The target was PTS sugar transporter subunit IIB from Amedibacillus dolichus.

Target sequence: MINILLVCSAGMSTSMLMRKMQNEASARGVEAHIWAVGGVNAREAVDAADVVLLGPQIRFQKSSIEDMAKGKPVAVIDMESYGCMNGAKVLDFAIELYNNVAH

Starting nanobody, numbered sequentially along the chain: QVKLQESGGGLVQPGGSLRLSCASSVPLSRFYRVGWYRQAPGKQRELVAGILYNGITIYADSVKGRFTISRDDAKNTVFLQMNSLTTEDTAVYYCNAERVGRGRQDEYWGQGTQVTVSS

Predicted structure:
């Protein structure tokens, strides 16, 4: 089970991206729990996450969220993957971060 | 305040065409993505087509090859050309725009325009 937290605004873009990521995980047989919170709620949410992905709209908060995450991988979703709602590519990115925490 | 106003909906026979317009009260360059969603009765709202800040277009699989999204920056207007319409395209079509930056996200919606495809 990979716990993947998206930190971005709640909206249709986020909802559709999460659905596409979950559909892709299910199609591959990957156990993933994927959910989203806004930046103001990140502190309470990061403890349950294995990987934290940031929407491009909150990339300025990356350092703060890294501090909250206490060594868990934190990365910004590239603007094109987010905008195209490319669930497969974002899921690949999350799995890569989860499996390869080394530099 | 951002306002989006749709026009161009209506009743059309199967195989027909319609062109939807969405006028924005602000320049389209302020948006990360502009586009169209639709919602049929009893169904979830779904993305139909969008244009990203860098010009990349996206389409739902169900409309690829039949619908074309475009924009006219001088007129602050987004267009959806809908060809080869079927009854499955019947829905309320919503213009949507999203801003990204400055640590915030704003999402804007028009009131919707009805498209009905019927014999």
């Amino acid at each position: 089970m990979i716990n993947i937290l998206l930190v971005c605004s709640a909206g249709m873009s986020t909802s559709m991206l999460m659905r596409k990521m979950q559909n892709e995980a299910s199609a591959r047989g990957v156990e993933a729990h994927i959910w989203a919170v806004g930046g103001v709620n990140a502190r309470e949410a990061v403890d349950a996450a294995d990987v934290v992905l940031l929407g491009p709209q909150i990339r300025f908060q990356k350092s703060s969220i890294e501090d909250m995450a206490k060594g868990k991988p934190v990365a910004v979703i590239d603007m094109e993957s987010y905008g195209c709602m490319n669930g497969a590519k974002v899921l690949d990115f999350a799995i890569e971060l989860y499996n390869n925490v080394a530099h | 305040q951002v306002k989006l106003q749709e026009s161009g909906g209506g009743l059309v026979q199967p195989g027909g065409s319609l062109r939807l317009s969405c006028a924005s009260s602000v320049p389209l360059s302020r948006f990360y993505r502009v586009g169209w969603y639709r919602q049929a009765p009893g169904k979830q709202r779904e993305l139909v087509a969008g244009i990203l800040y860098n010009g990349i277009t996206i389409y739902a699989d169900s409309v690829k090859g039949r619908f074309t999204i475009s924009r006219d920056d001088a007129k602050n207007t987004v267009f959806l050309q809908m060809n080869s319409l079927t009854t499955e395209d019947t829905a309320v079509y919503y213009c949507n725009a999203e801003r990204v930056g400055r640590g915030r996200q704003d999402e804007y919606w028009g009131q919707g325009t009805q498209v009905t495809v019927s014999s």

Nothing was measured: all structures and outcomes here are computed predictions.

The predicted effect of G103Y was weaker binding. Binder G103, in CDR3, had only grazed target Q57, I58 and F60, and the mutant could not be placed reliably. The loop may have lacked room for a ring. The starting design remained the template.

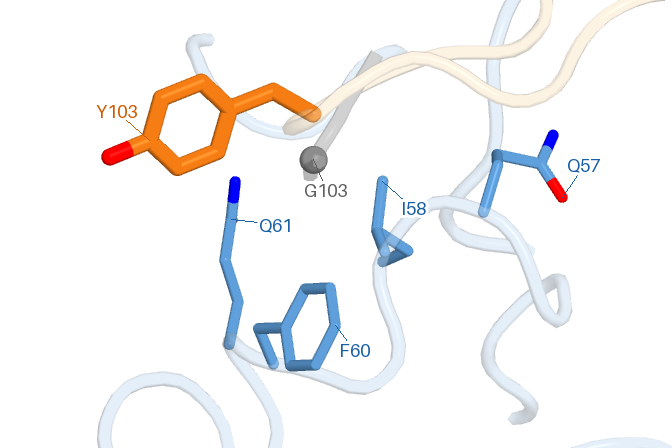
G103Y overlaid on the earlier pose near target Q57, I58 and F60, with the old side chain gray, the new one orange and target residues blue. Throughout, dashed lines are the polar contacts of just the one model drawn; the text counts only contacts that most of the models share.

Under Y53W, interaction with the target was predicted to be essentially unaffected. Both aromatic side chains rested against target M79 from CDR2, so the larger ring apparently added little. The template kept Y53.

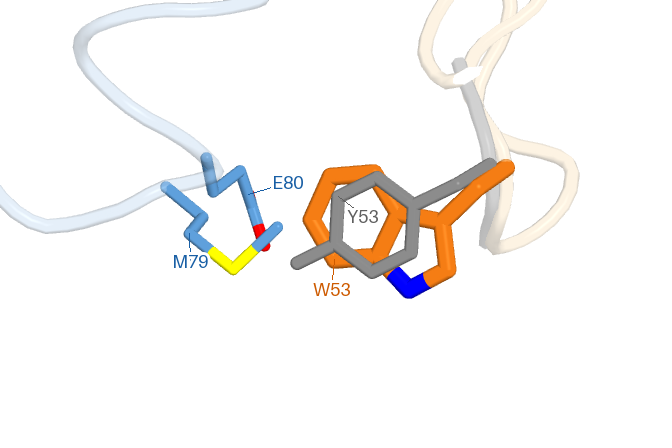
Y53W with target M79 and E80.

For the G101V mutant, the modelled interface bound no differently. Glycine and valine alike only brushed target Q57 from CDR3, although binder L52 picked up contact with target E80. The mutation was not retained.

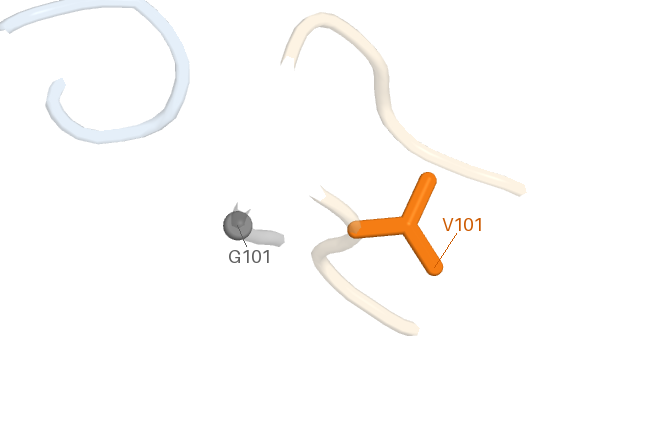
G101V, with no target residue close enough to draw.

The interface after Y32M was predicted to be more stable. In CDR1, tyrosine had packed against target M79, Y82 and G83 and hydrogen-bonded to the backbone of M79 and G83. Methionine gave up those bonds but kept the packing, while binder L52 reached target C84 and binder V100 reached target M79. A flexible, nonpolar side chain perhaps let its neighbours settle closer. This mutant became the template.

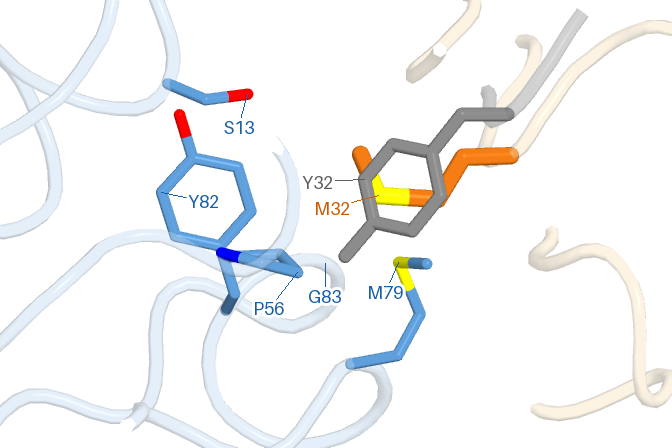
Y32M with target M79, Y82 and G83.

The computed effect of R33G with E107D was much weaker binding, and no dependable pose emerged. R33 in CDR1 had hydrogen-bonded to target S13 and the G83 backbone, while E107 in CDR3 had packed on target M12 and bonded to its backbone. Glycine has no side chain to offer and aspartate has a shorter reach, so either could have been responsible. Both were dropped.

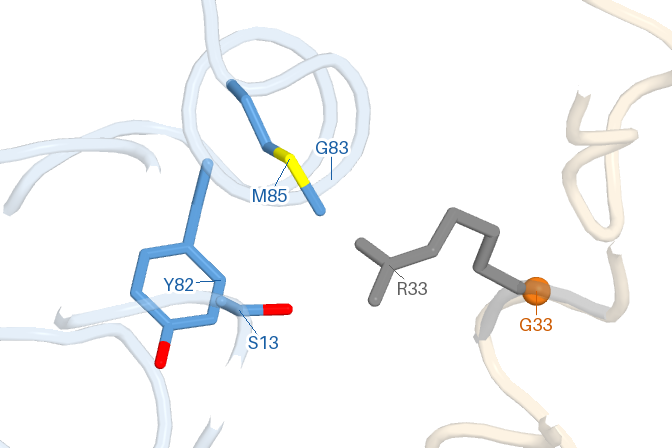
R33G overlaid on the earlier pose near target S13 and G83.

Under L52R with I58R, interaction was predicted to be strongly disfavoured. In CDR2, L52 had lain against target E80, G83 and C84, and I58 against C84. With long, charged side chains replacing both hydrophobic ones, the binding mode became uncertain. Their separate effects were unresolved, and neither was kept.

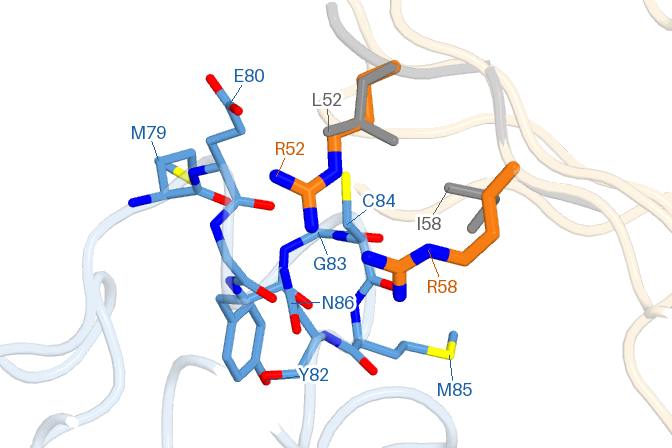
L52R and I58R overlaid on the earlier pose near target E80, G83 and C84.

For the L52D mutant, the modelled interface bound far worse, without a settled pose. Aspartate would bring a negative charge beside target E80 and remove leucine's nonpolar cover from target G83 and C84, and either could be costly. L52 stayed.

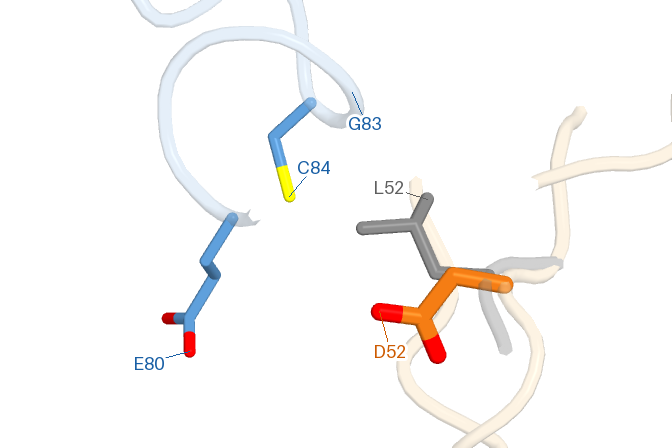
L52D overlaid on the earlier pose near target E80, G83 and C84.

The interface after R33Q with Y53R was predicted to be much less stable, and its geometry was unreliable. Glutamine may have been too short to bridge target S13 and G83 as R33 had, or arginine may have replaced Y53 poorly against target M79. The template was unchanged.

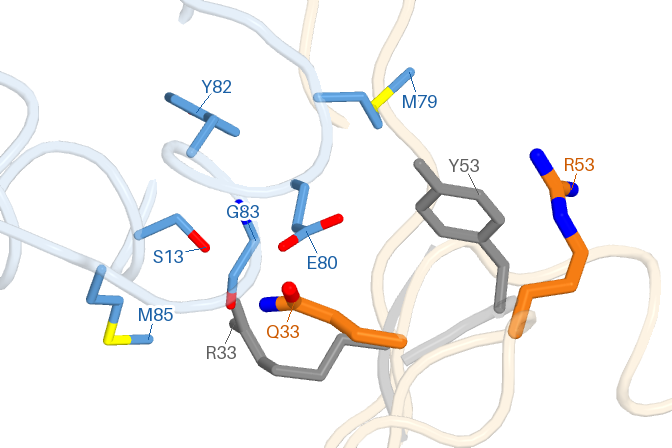
R33Q and Y53R overlaid on the earlier pose near target S13, M79 and G83.

The expected effect of E98G was much weaker binding. E98 in CDR3 had hydrogen-bonded to target S13, and with glycine there the binder found no convincing position. This suggested an important polar anchor, though glycine might also have loosened the loop. E98 was kept.

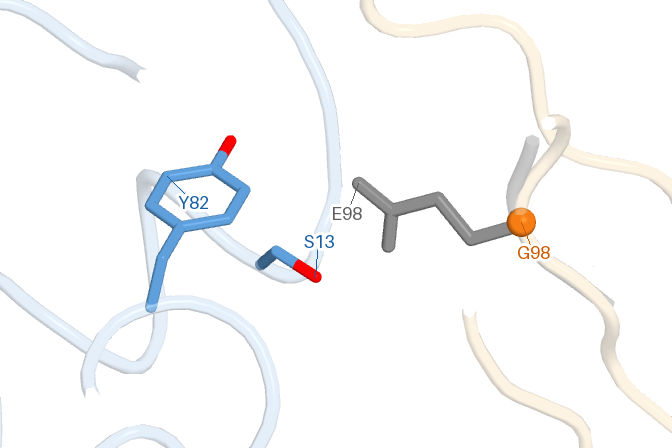
E98G overlaid on the earlier pose near target S13 and Y82.

Under L52R alone, interaction was predicted to be strongly disfavoured, with no trustworthy pose to replace leucine's packing on target E80, G83 and C84. This mutation was thus sufficient to disrupt the model without I58R. Since both charges fared badly, the site probably needed nonpolar packing more than a partner for target E80. The template retained leucine.

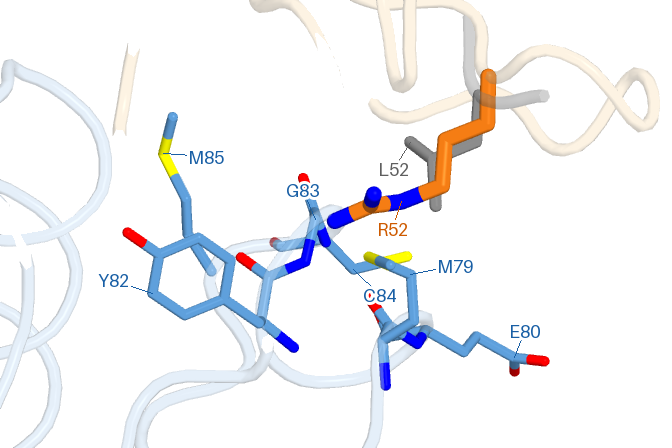
L52R overlaid on the earlier pose near target E80, G83 and C84.

For the G101R mutant, the modelled interface bound far worse and could not be located with confidence. Binder G101 had hardly met target Q57, and valine had been tolerated there, so the contacts did not explain the loss. The mutation was discarded.

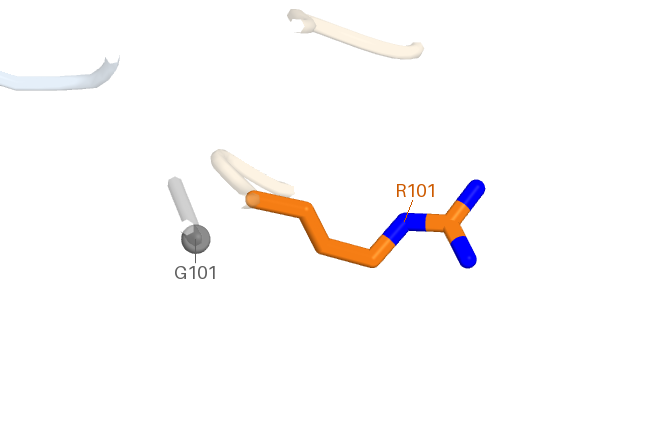
G101R, with no target residue near enough to show.

The interface after Q105T was predicted to be more stable. In the template, this CDR3 glutamine had packed on target S9 and Y82 and hydrogen-bonded to target Q57 and Y82. Threonine let go of Y82, kept a bond to Q57, and bonded to S9 through both its backbone and its side chain. A short hydroxyl-bearing residue plausibly fitted this polar spot more snugly. Q105T joined Y32M in the template.

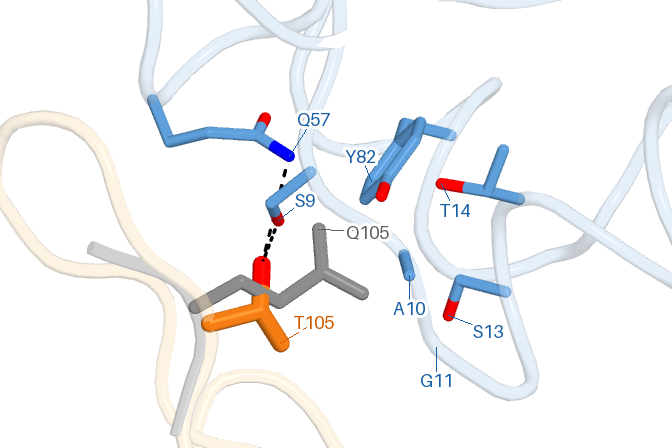
Q105T with target S9, Q57 and Y82.

The predicted effect of I58N was weaker binding. Asparagine still touched target C84, but contacts changed elsewhere. Binder R33 lost its hydrogen bond to target S13, and binder V100 left target P56 and M79. New contacts of binder R33 with target G83 and binder E98 with target S13 apparently did not compensate. A hydrophobic neighbour seemed to suit C84 better, and I58 stayed.

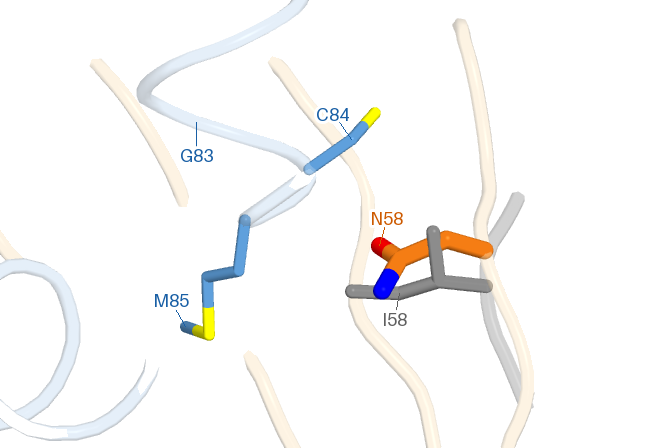
I58N with target G83, C84 and M85.

Under V100L with G101A, interaction was predicted to be favoured. In CDR3, leucine kept valine's packing on target P56, Q57 and M79 and extended it to Y82. Alanine, like glycine, only skimmed target Q57, while binder E98 gained a bond to the target S13 backbone. Fuller hydrophobic packing was a reasonable explanation, but neither mutation was tested alone. Both entered the template.

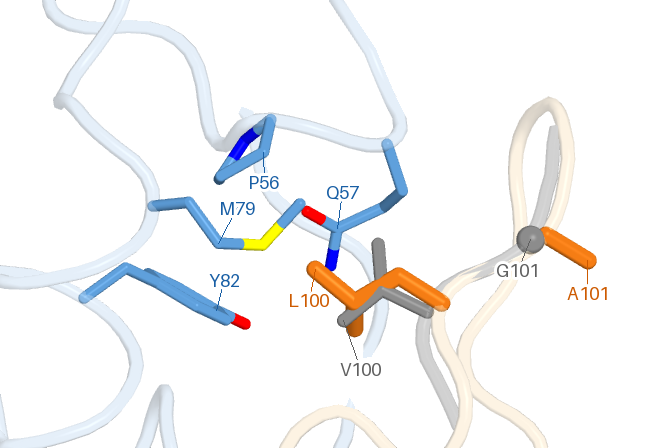
V100L and G101A with target P56, Q57, M79 and Y82.

For the R33P and A101D mutant, the modelled interface bound far worse. R33 had bonded to target S13 and the G83 backbone and packed on M85. Proline, unable to donate hydrogen bonds, instead lay against target M12 and S13, and D101 lost alanine's faint touch on target Q57. The binder shifted: its framework Y37 and L47 made new contacts with target M12, but its M32 left target M79, and its L52 traded target E80 and G83 for M85. Neither mutation was kept.

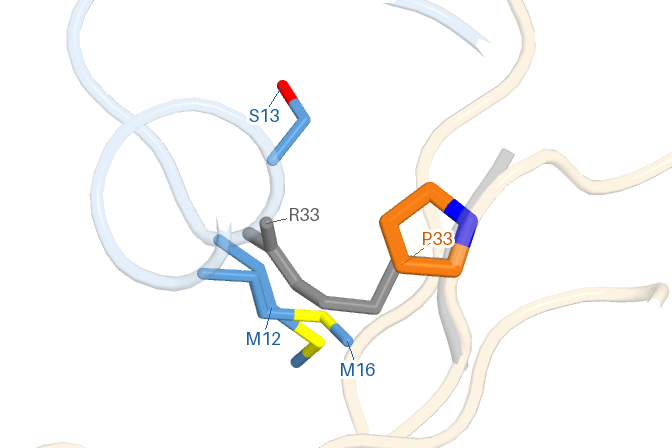
R33P with target M12, S13 and M16, the old binder overlaid on the new pose.

The interface after R33P with G103I was predicted to be much less stable. Proline again exchanged arginine's bonds for packing on target M12 and S13. The backbone of G103 had by now been bonded to that of target Q57, which isoleucine only grazed. The pose slid similarly, pulling binder M32 and L52 away from target M79, E80 and G83. The repeated shift pointed to R33P, although it was never isolated. The template stood.

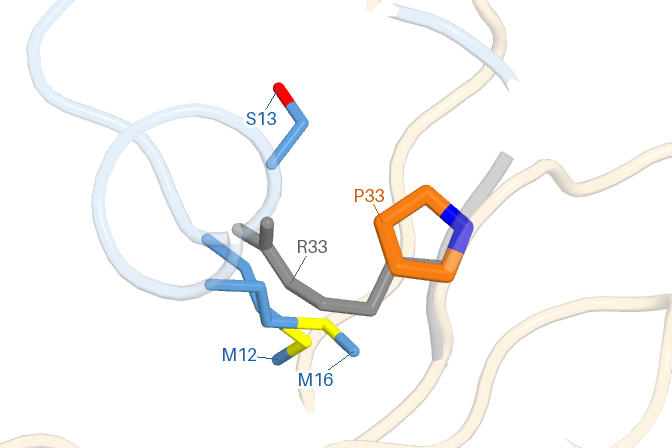
R33P with target M12, S13 and M16, the old binder superposed on the new pose.

The best design carried Y32M, V100L, G101A and Q105T. It was predicted to bind far better than the start, with moderate confidence in its interface.

Final sequence: QVKLQESGGGLVQPGGSLRLSCASSVPLSRFMRVGWYRQAPGKQRELVAGILYNGITIYADSVKGRFTISRDDAKNTVFLQMNSLTTEDTAVYYCNAERLARGRTDEYWGQGTQVTVSS

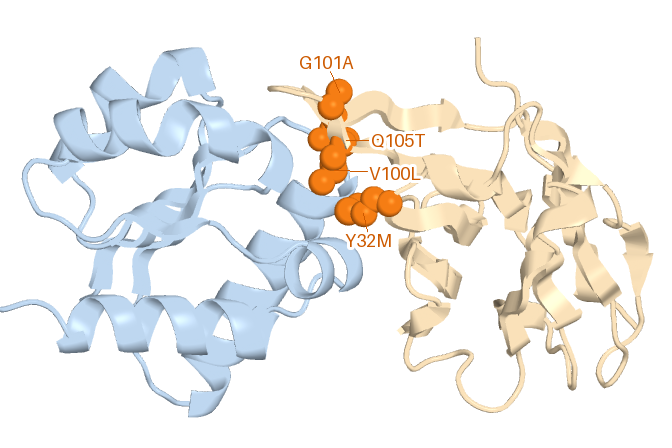
The final complex, with the target pale blue, the binder pale orange and side chains differing from the start as orange spheres.

Overall, the predictions favoured nonpolar cover over the target's M79 to C84 stretch: methionine at binder position 32, leucine at 52, isoleucine at 58 and an aromatic ring at 53. Leucine at 100, alongside alanine at 101, extended that cover across target P56 and Y82.

They also favoured well-placed hydrogen bonds, from binder E98 to target S13 and from a short threonine at 105 to target S9 and Q57. Binder R33, bridging target S13 and G83, and binder E107, at the target M12 backbone, appeared worth keeping, though they were changed only in combinations. The predictions argued against either charge at binder position 52, asparagine at 58, glycine at 98, arginine at 101, and bulky replacements for the glycine at 103 that lay beside target Q57.